# Engineering a minibinder against an ArsR family transcriptional regulator

An aspartate projects from a helix of the target, an ArsR family transcriptional regulator, placing a negative charge directly beside a hydrophobic isoleucine. The starting design, a 94-residue minibinder, lays two helices across this mixed surface.

Target sequence: MSDYLEKRVKPIRRAIILGFLERSKAYTSNADILMSVINGTPDGVTAYYSEVVEDLRWLEEKGYVVLNGLNTIVVEATPAGRRIARRENVDPGIARDTPEV

Starting binder: NKKEKREFDLLQLKYALKNFFRRAKRQGGASEEELKEYVKFYANNYDVSDTFSALLYVIKNSKDKDEVKLAKKLYKLLKAYVKEEGFSEEEINQ

Predicted starting complex, target first:
């Protein structure tokens, strides 16, 4: 079960996050919107807010996003995160196949 | 398709507001500063008319009185923000 979370669920959520940011104005969104996108994506996995925050921190640690804001977490994709979203680079912690919006 | 993208964005805004209201309820409410931060983000990153529409939808249709109260507060703050920042009538009424 923990392997399923790490090898399937989290990589899919992270891919959805980066894919949505690539389609967003200034490659920017927030955690509430990203949670909505994850939970509304066909074949996507569901997530609680805290799990979205966990994925965002993982993405930040890897250099794929920048997180800002005091109370509302504002998320901006970096050039490296955008390359992942455009499939110009790969990361085993991020799924390559995700539903497009 | 621009129409389909706008419809998708509006739907995501409605659900994002629901996520925010749930989080605010768990935390015992939301500060004035947090609410202003929230409306500023949406005014600058989304079509402001879509944000107004999403808030009005909650005000009109939500059965949760705390949600309605919070949505009314956000609506008032967004209205003040767009006036203060000089958004055009076209931007507001799209």
């Amino acid at each position: 079960m923990s392997d399923y979370l790490e090898k399937r669920v989290k990589p899919i959520r992270r891919a959805i996050i980066l894919g949505f940011l690539e389609r967003s104005k200034a490659y920017t969104s927030n955690a509430d919107i990203l949670m909505s996108v994850i939970n509304g994506t066909p074949d996507g996995v569901t997530a609680y807010y805290s799990e979205v925050v966990e994925d965002l921190r993982w993405l930040e640690e890897k250099g794929y996003v920048v997180l800002n804001g005091l109370n509302t977490i504002v998320v901006e994709a970096t050039p490296a995160g955008r390359r992942i979203a455009r499939r110009e680079n790969v990361d085993p912690g991020i799924a390559r196949d995700t539903p497009e919006v | 398709n621009k129409k389909e993208k706008r419809e998708f964005d509006l739907l995501q805004l409605k659900y994002a507001l629901k996520n925010f209201f749930r989080r605010a309820k768990r935390q015992g409410g939301a500060s004035e500063e947090e609410l202003k931060e929230y409306v500023k983000f949406y005014a600058n990153n989304y079509d402001v008319s879509d944000t107004f529409s999403a808030l009005l939808y909650v005000i009109k249709n939500s059965k949760d009185k705390d949600e309605v109260k919070l949505a009314k507060k956000l609506y008032k703050l967004l209205k003040a923000y767009v006036k203060e920042e000089g958004f055009s009538e076209e931007e507001i009424n799209q």

All structures and changes in binding described here are computed rather than measured. Each variant is compared with the parent sequence, meaning the best design so far, and every swap is made in the binder.

1. Tyr38 to Phe is predicted to improve binding greatly. On the binder's second helix, the tyrosine hydrogen-bonds to target Asp32 and rests against both it and Thr72, whereas phenylalanine only grazes Thr72. Binder Arg23 meanwhile gains hydrogen bonds to target Asn71. Removing the hydroxyl may let nearby polar groups find better arrangements, so a hydrogen bond is not automatically an asset. Phe38 is carried forward.

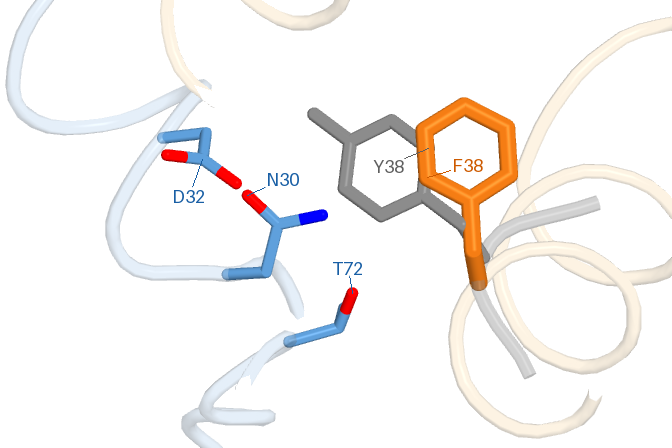
Tyr38 to Phe beside target Asn30, Asp32 and Thr72, with the old side chain gray, the new one orange and target residues blue. In every panel, a dashed line is a polar contact in that particular model; the description keeps to bonds found in a majority of the models.

2. In silico, the Asn19 to Gly variant's affinity falls far below that of the parent sequence. The asparagine, on the first helix, lies against target Asp32 and hydrogen-bonds to its backbone. With glycine, the binder cannot be placed reliably, suggesting that this particular sequence depends on the amide to hold its position.

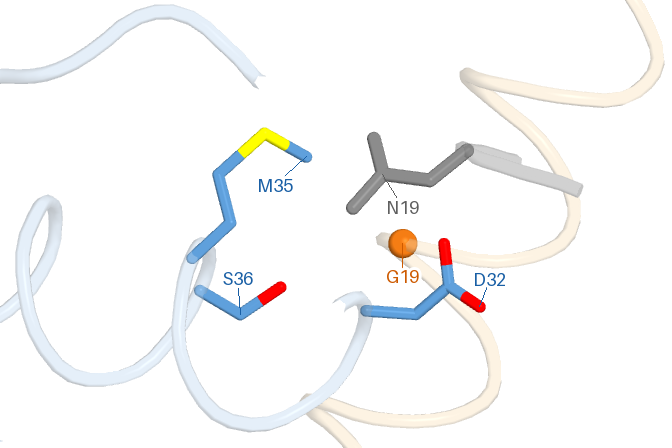
Asn19 to Gly near target Asp32, Met35 and Ser36.

3. With Glu34 to Gln, the binder is expected to hold the target more loosely. Both side chains reach from the second helix to target Asn71. Binder Glu33 loses contact with target Leu70, while binder Tyr15 gains one with target Ser36. The lost charge may matter, but the contacts offer no clear explanation.

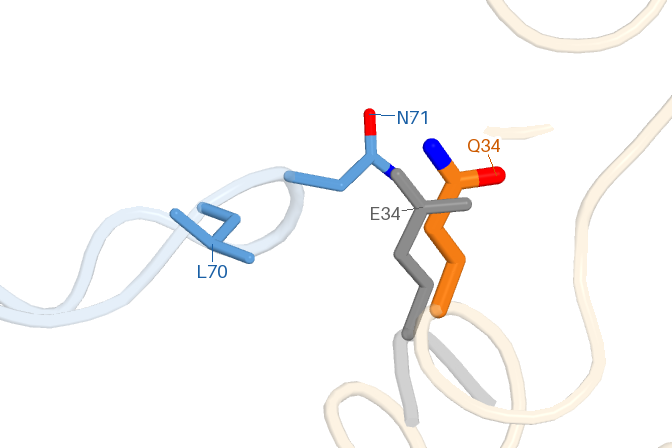
Glu34 to Gln beside target Leu70 and Asn71.

4. Phe41 to Met is predicted to impair binding severely. The ring, on the second helix, sits against target Ser29, Asn30, Thr72 and Val74, and the variant has no dependable bound structure. Although methionine is also hydrophobic, its flexible chain probably cannot replace a broad, rigid face.

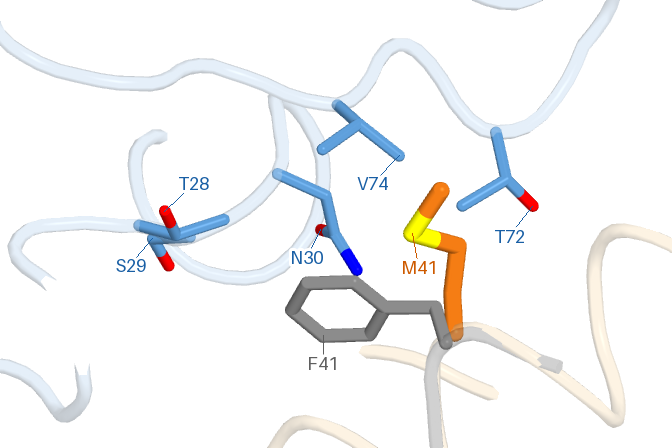
Phe41 to Met, overlaid on the parent's pose, with target Ser29, Asn30, Thr72 and Val74.

5. A variant combining Phe8 to Ala, Phe20 to Asn, Glu37 to Leu and Tyr42 to Phe declines sharply in computed affinity. In the parent sequence, binder Phe8 meets target Phe20 and Val101, and the binder's own Phe20 skims the site. Binder Glu37 hydrogen-bonds to the target backbone from Leu70 to Thr72, and binder Tyr42 to target Asn30. The swaps remove both aromatic surface and hydrogen-bonding groups. No convincing complex remains, and no single swap can be blamed.

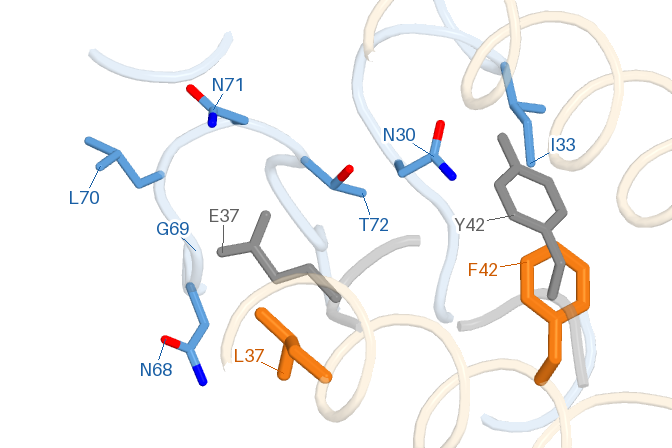
Glu37 to Leu and Tyr42 to Phe, with target Asn30, Ile33 and Asn68 through Thr72.

6. With Glu37 to Asn, the modelled binder grips far more loosely. The glutamate extends from the second helix along target Gly69 to Thr72, but asparagine keeps only the hydrogen bond to the Thr72 backbone. Binder Phe8 and Ala16 also lose contacts. Losing the charge, perhaps compounded by the shorter reach, appears to unsettle the wider interface.

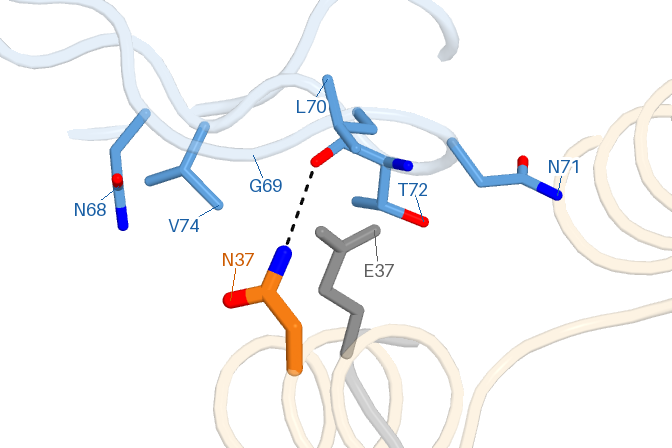
Glu37 to Asn beside target Asn68 through Thr72 and Val74.

7. Leu11 to Trp is predicted to improve binding. The leucine, on the first helix, has no lasting contact with the target, whereas the larger indole reaches target Ser36. Binder Tyr15 also settles against target Met35 and Ser36, although binder Gln12 gives up its hydrogen bond to that serine. The added surface plausibly outweighs the losses. Trp11 joins the parent sequence.

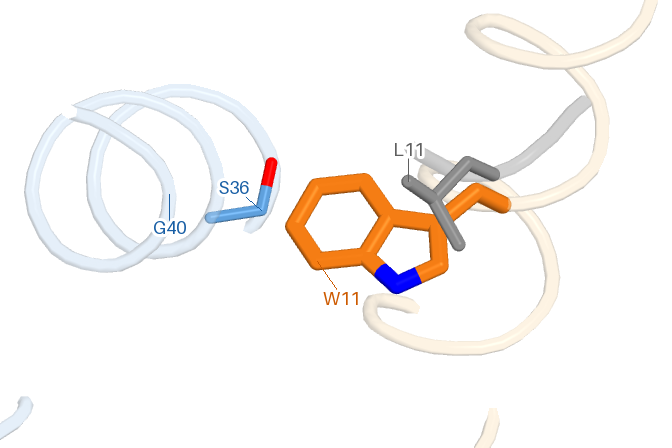
Leu11 to Trp near target Ser36 and Gly40.

8. In silico, the variant with Leu17 to Val, Asn19 to Gly, Arg26 to Glu and Asn44 to Gln gains affinity over the parent sequence. Where Arg26 had no persistent partner, Glu26 lies against target Tyr48 and Tyr49 and hydrogen-bonds to Ser50 and to the backbone of Tyr49 and Ser50. A carboxylate suits such hydroxyl and backbone donors. The binder shifts, bringing its Phe8, Trp11 and Gln12 onto target Phe20.

Binder Asn19 was by now only brushing the target, and Gly19 forms a backbone hydrogen bond to target Ser36, which may explain why the swap that was costly in variant 2 is acceptable here. Binder position 17 stays out of contact, and Gln44 loses the backbone hydrogen bond that Asn44 made to target Lys25. Credit cannot be divided among the four swaps, and all are carried forward.

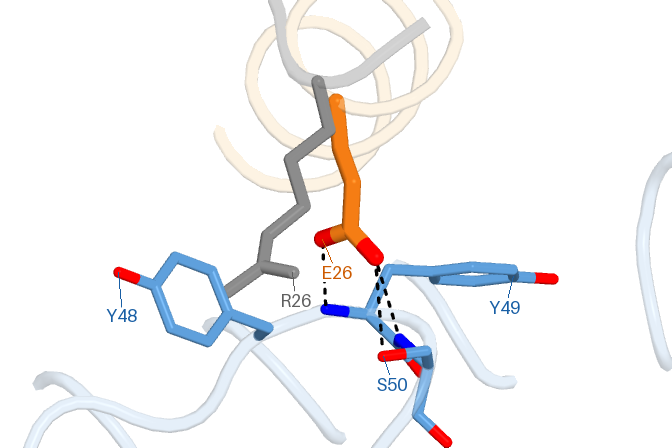
Arg26 to Glu with target Tyr48, Tyr49 and Ser50, the old binder overlaid on the new pose.

9. With Asn45 to Gln, the binder is expected to bind much like the parent sequence. Neither amide engages the target steadily from this end of the second helix, so the extra methylene probably has little to act on. Asn45 stays.

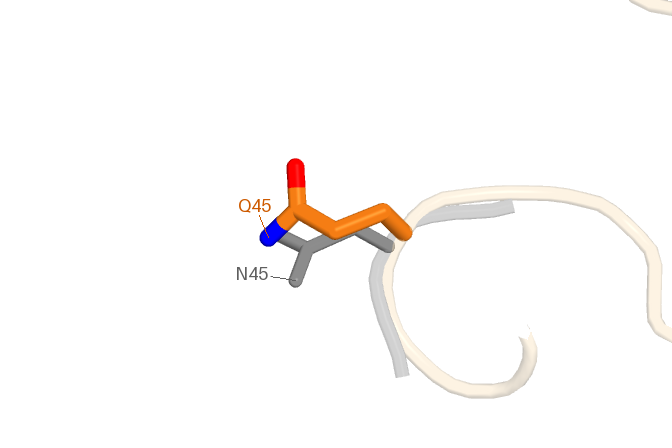
Asn45 to Gln, with no target residue near enough to draw.

10. Ala16 to Gly is predicted to impair binding. Alanine's methyl group, on the first helix, rests on target Ile33, while glycine scarcely reaches Asp32 and Ile33. Binder Glu26 also loses part of its hold on target Tyr49 and Ser50. The methyl may serve both as a small hydrophobic contact and as a helix stabilizer.

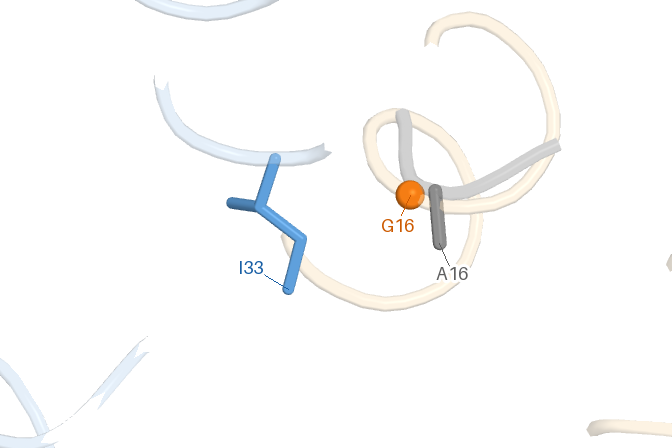
Ala16 to Gly beside target Ile33.

11. The Gly19 to His variant's computed affinity drops steeply. Glycine brings the binder backbone within hydrogen-bonding distance of target Ser36, and with histidine no trustworthy placement emerges. The shifted binder probably leaves too little room for a ring here.

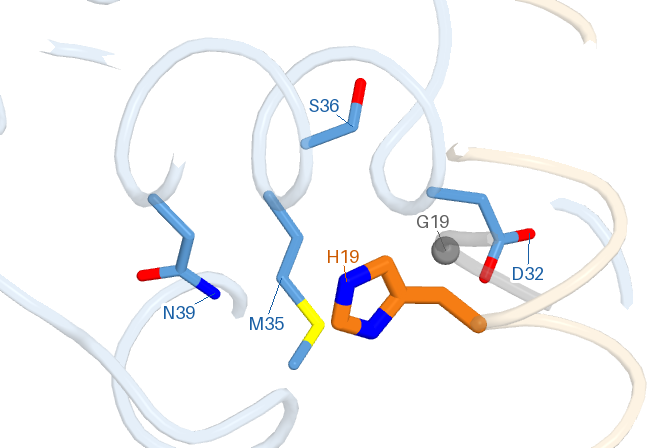
Gly19 to His among target Asp32, Met35, Ser36 and Asn39.

12. With Glu26 to Tyr, predicted binding is far looser. The glutamate's network with target Tyr48, Tyr49 and Ser50 dwindles to a glancing contact with Ser50. Despite its tyrosines, this patch seems to favor a compact hydrogen-bond acceptor over another aromatic ring.

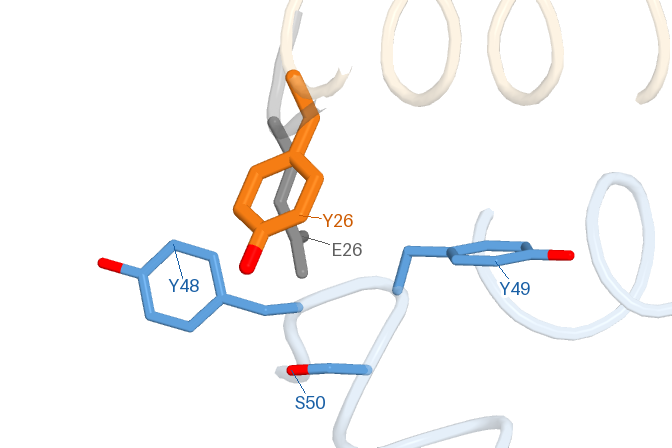
Glu26 to Tyr beside target Tyr48, Tyr49 and Ser50.

13. Arg22 to Gln makes essentially no difference to predicted binding. Both residues lean from the first helix onto target Met35, suggesting that the contact uses their methylene groups and does not need a positive charge. Arg22 is retained.

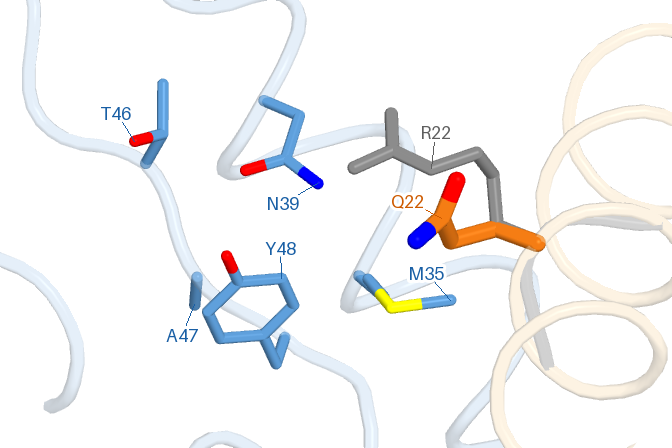
Arg22 to Gln near target Met35, Asn39 and Thr46 through Tyr48.

14. In silico, a variant carrying Gly19 to Asn, Arg23 to Tyr, Glu26 to Arg and Phe41 to Met loses a great deal of affinity. Its position on the target becomes uncertain. The swaps remove Arg23's salt bridge to target Asp32, reverse the charge facing target Ser50, add bulk near target Ser36 and take the ring off target Thr72 and Val74. Met41 was already damaging alone, so the cost of the others cannot be read from this result.

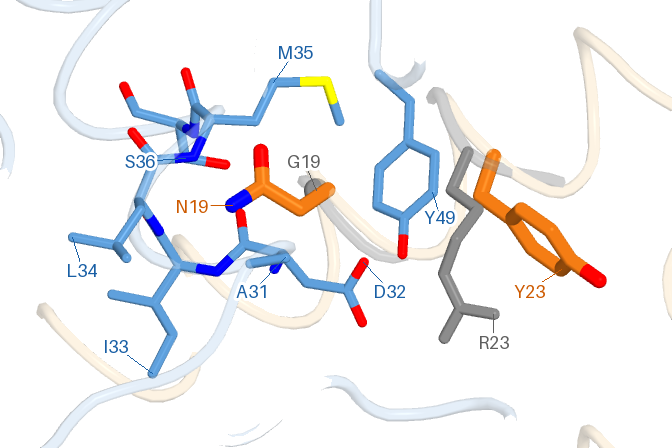
Gly19 to Asn and Arg23 to Tyr, overlaid on the parent's pose, with target Ala31 through Ser36 and Tyr49.

15. With Glu37 to Asp, the modelled binder holds about as tightly as the parent sequence. Aspartate still touches target Asn71 but loses the hydrogen bonds to Thr72. Set beside the similarly sized asparagine of variant 6, this suggests that charge matters more than length, although the parent sequences differ. Glu37 stays.

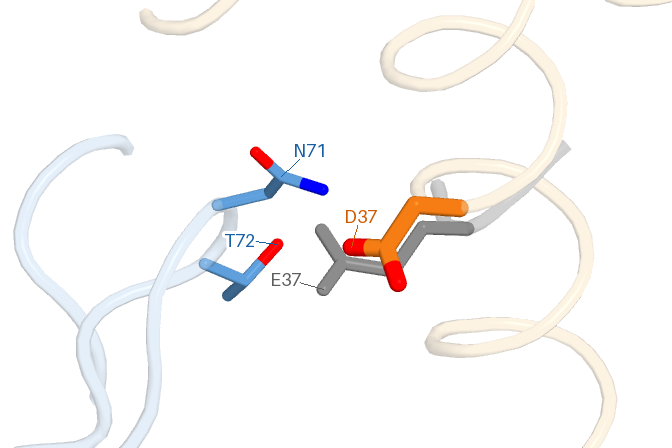
Glu37 to Asp beside target Asn71 and Thr72.

16. Tyr15 to Leu is predicted to leave binding about unchanged. This first-helix position keeps its contact and backbone hydrogen bond with target Ser36, and trades target Val37 for Ile33. One hydrophobic contact apparently substitutes for the other. Tyr15 is retained.

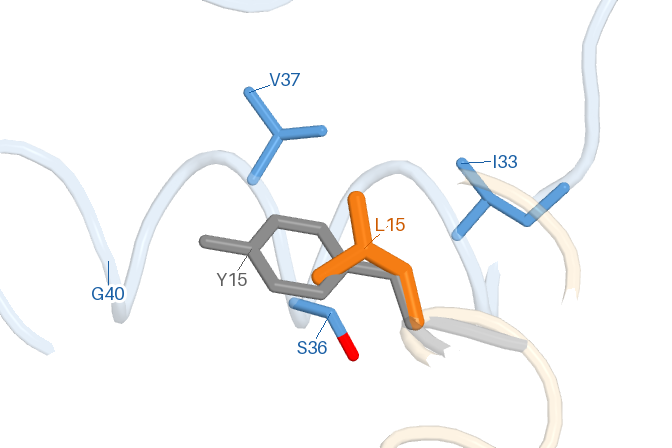
Tyr15 to Leu among target Ile33, Ser36, Val37 and Gly40.

17. The Gln27 to Asp variant's computed affinity declines relative to the parent sequence. Glutamine, late in the first helix, brushes target Tyr49, and aspartate makes no consistent contact. So small a loss hardly explains the result, though repulsion from binder Glu26 or aspartate's low helix propensity might contribute.

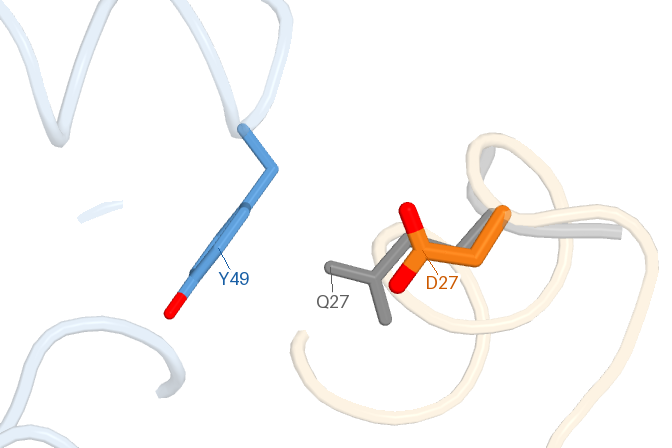
Gln27 to Asp near target Tyr49.

18. With Gln12 to Phe, Arg23 to Lys, Glu34 to Lys and Phe41 to Trp, the binder is expected to bind far more loosely. In the parent sequence, Gln12 meets target Phe20, Glu34 grazes target Asn71, and Arg23 links target Asp32, Tyr49 and the Asn71 backbone. The variant yields no well-defined complex. Lysine may lack arginine's spread of hydrogen-bond donors, and tryptophan may crowd target Thr72 and Val74, but the effects cannot be separated.

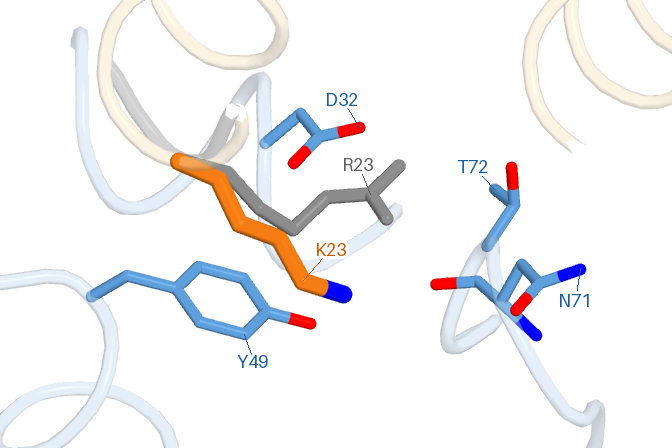
Arg23 to Lys, overlaid on the parent's pose, with target Asp32, Tyr49, Asn71 and Thr72.

The best design overall is variant 8, which combines Leu11 to Trp, Leu17 to Val, Asn19 to Gly, Arg26 to Glu, Tyr38 to Phe and Asn44 to Gln. Its interface is modelled with confidence, and its predicted binding is far better than that of the starting design.

Final binder: NKKEKREFDLWQLKYAVKGFFRRAKEQGGASEEELKEFVKFYAQNYDVSDTFSALLYVIKNSKDKDEVKLAKKLYKLLKAYVKEEGFSEEEINQ

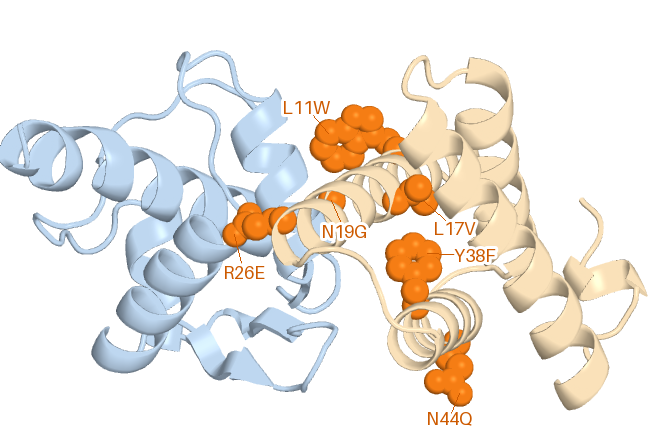
The final complex, with the target pale blue, the binder pale orange and side chains that differ from the start as orange spheres.

The predictions favor a first helix that runs from large side chains through small ones to charged ones. Binder Phe8, Trp11 and Gln12 gather on target Phe20. Ala16 supplies a methyl for target Ile33, and in the final pose Gly19 allows a close approach to target Ser36. Arg23 pairs with target Asp32, though it is never swapped alone, and Glu26 accepts hydrogen bonds from target Tyr49 and Ser50.

On the second helix, the predictions favor an acid at position 37 facing target Asn71 and Thr72, phenylalanine over tyrosine at 38, and phenylalanine at 41 against target Thr72 and Val74, with binder Tyr42 hydrogen-bonding to target Asn30. Binder positions 15, 22 and 45 tolerate the swaps tried. The changes to avoid, as modelled, are glycine at 16, a bulky ring at 19 or 26, aspartate at 27, neutral amides at 34 or 37, and methionine at 41.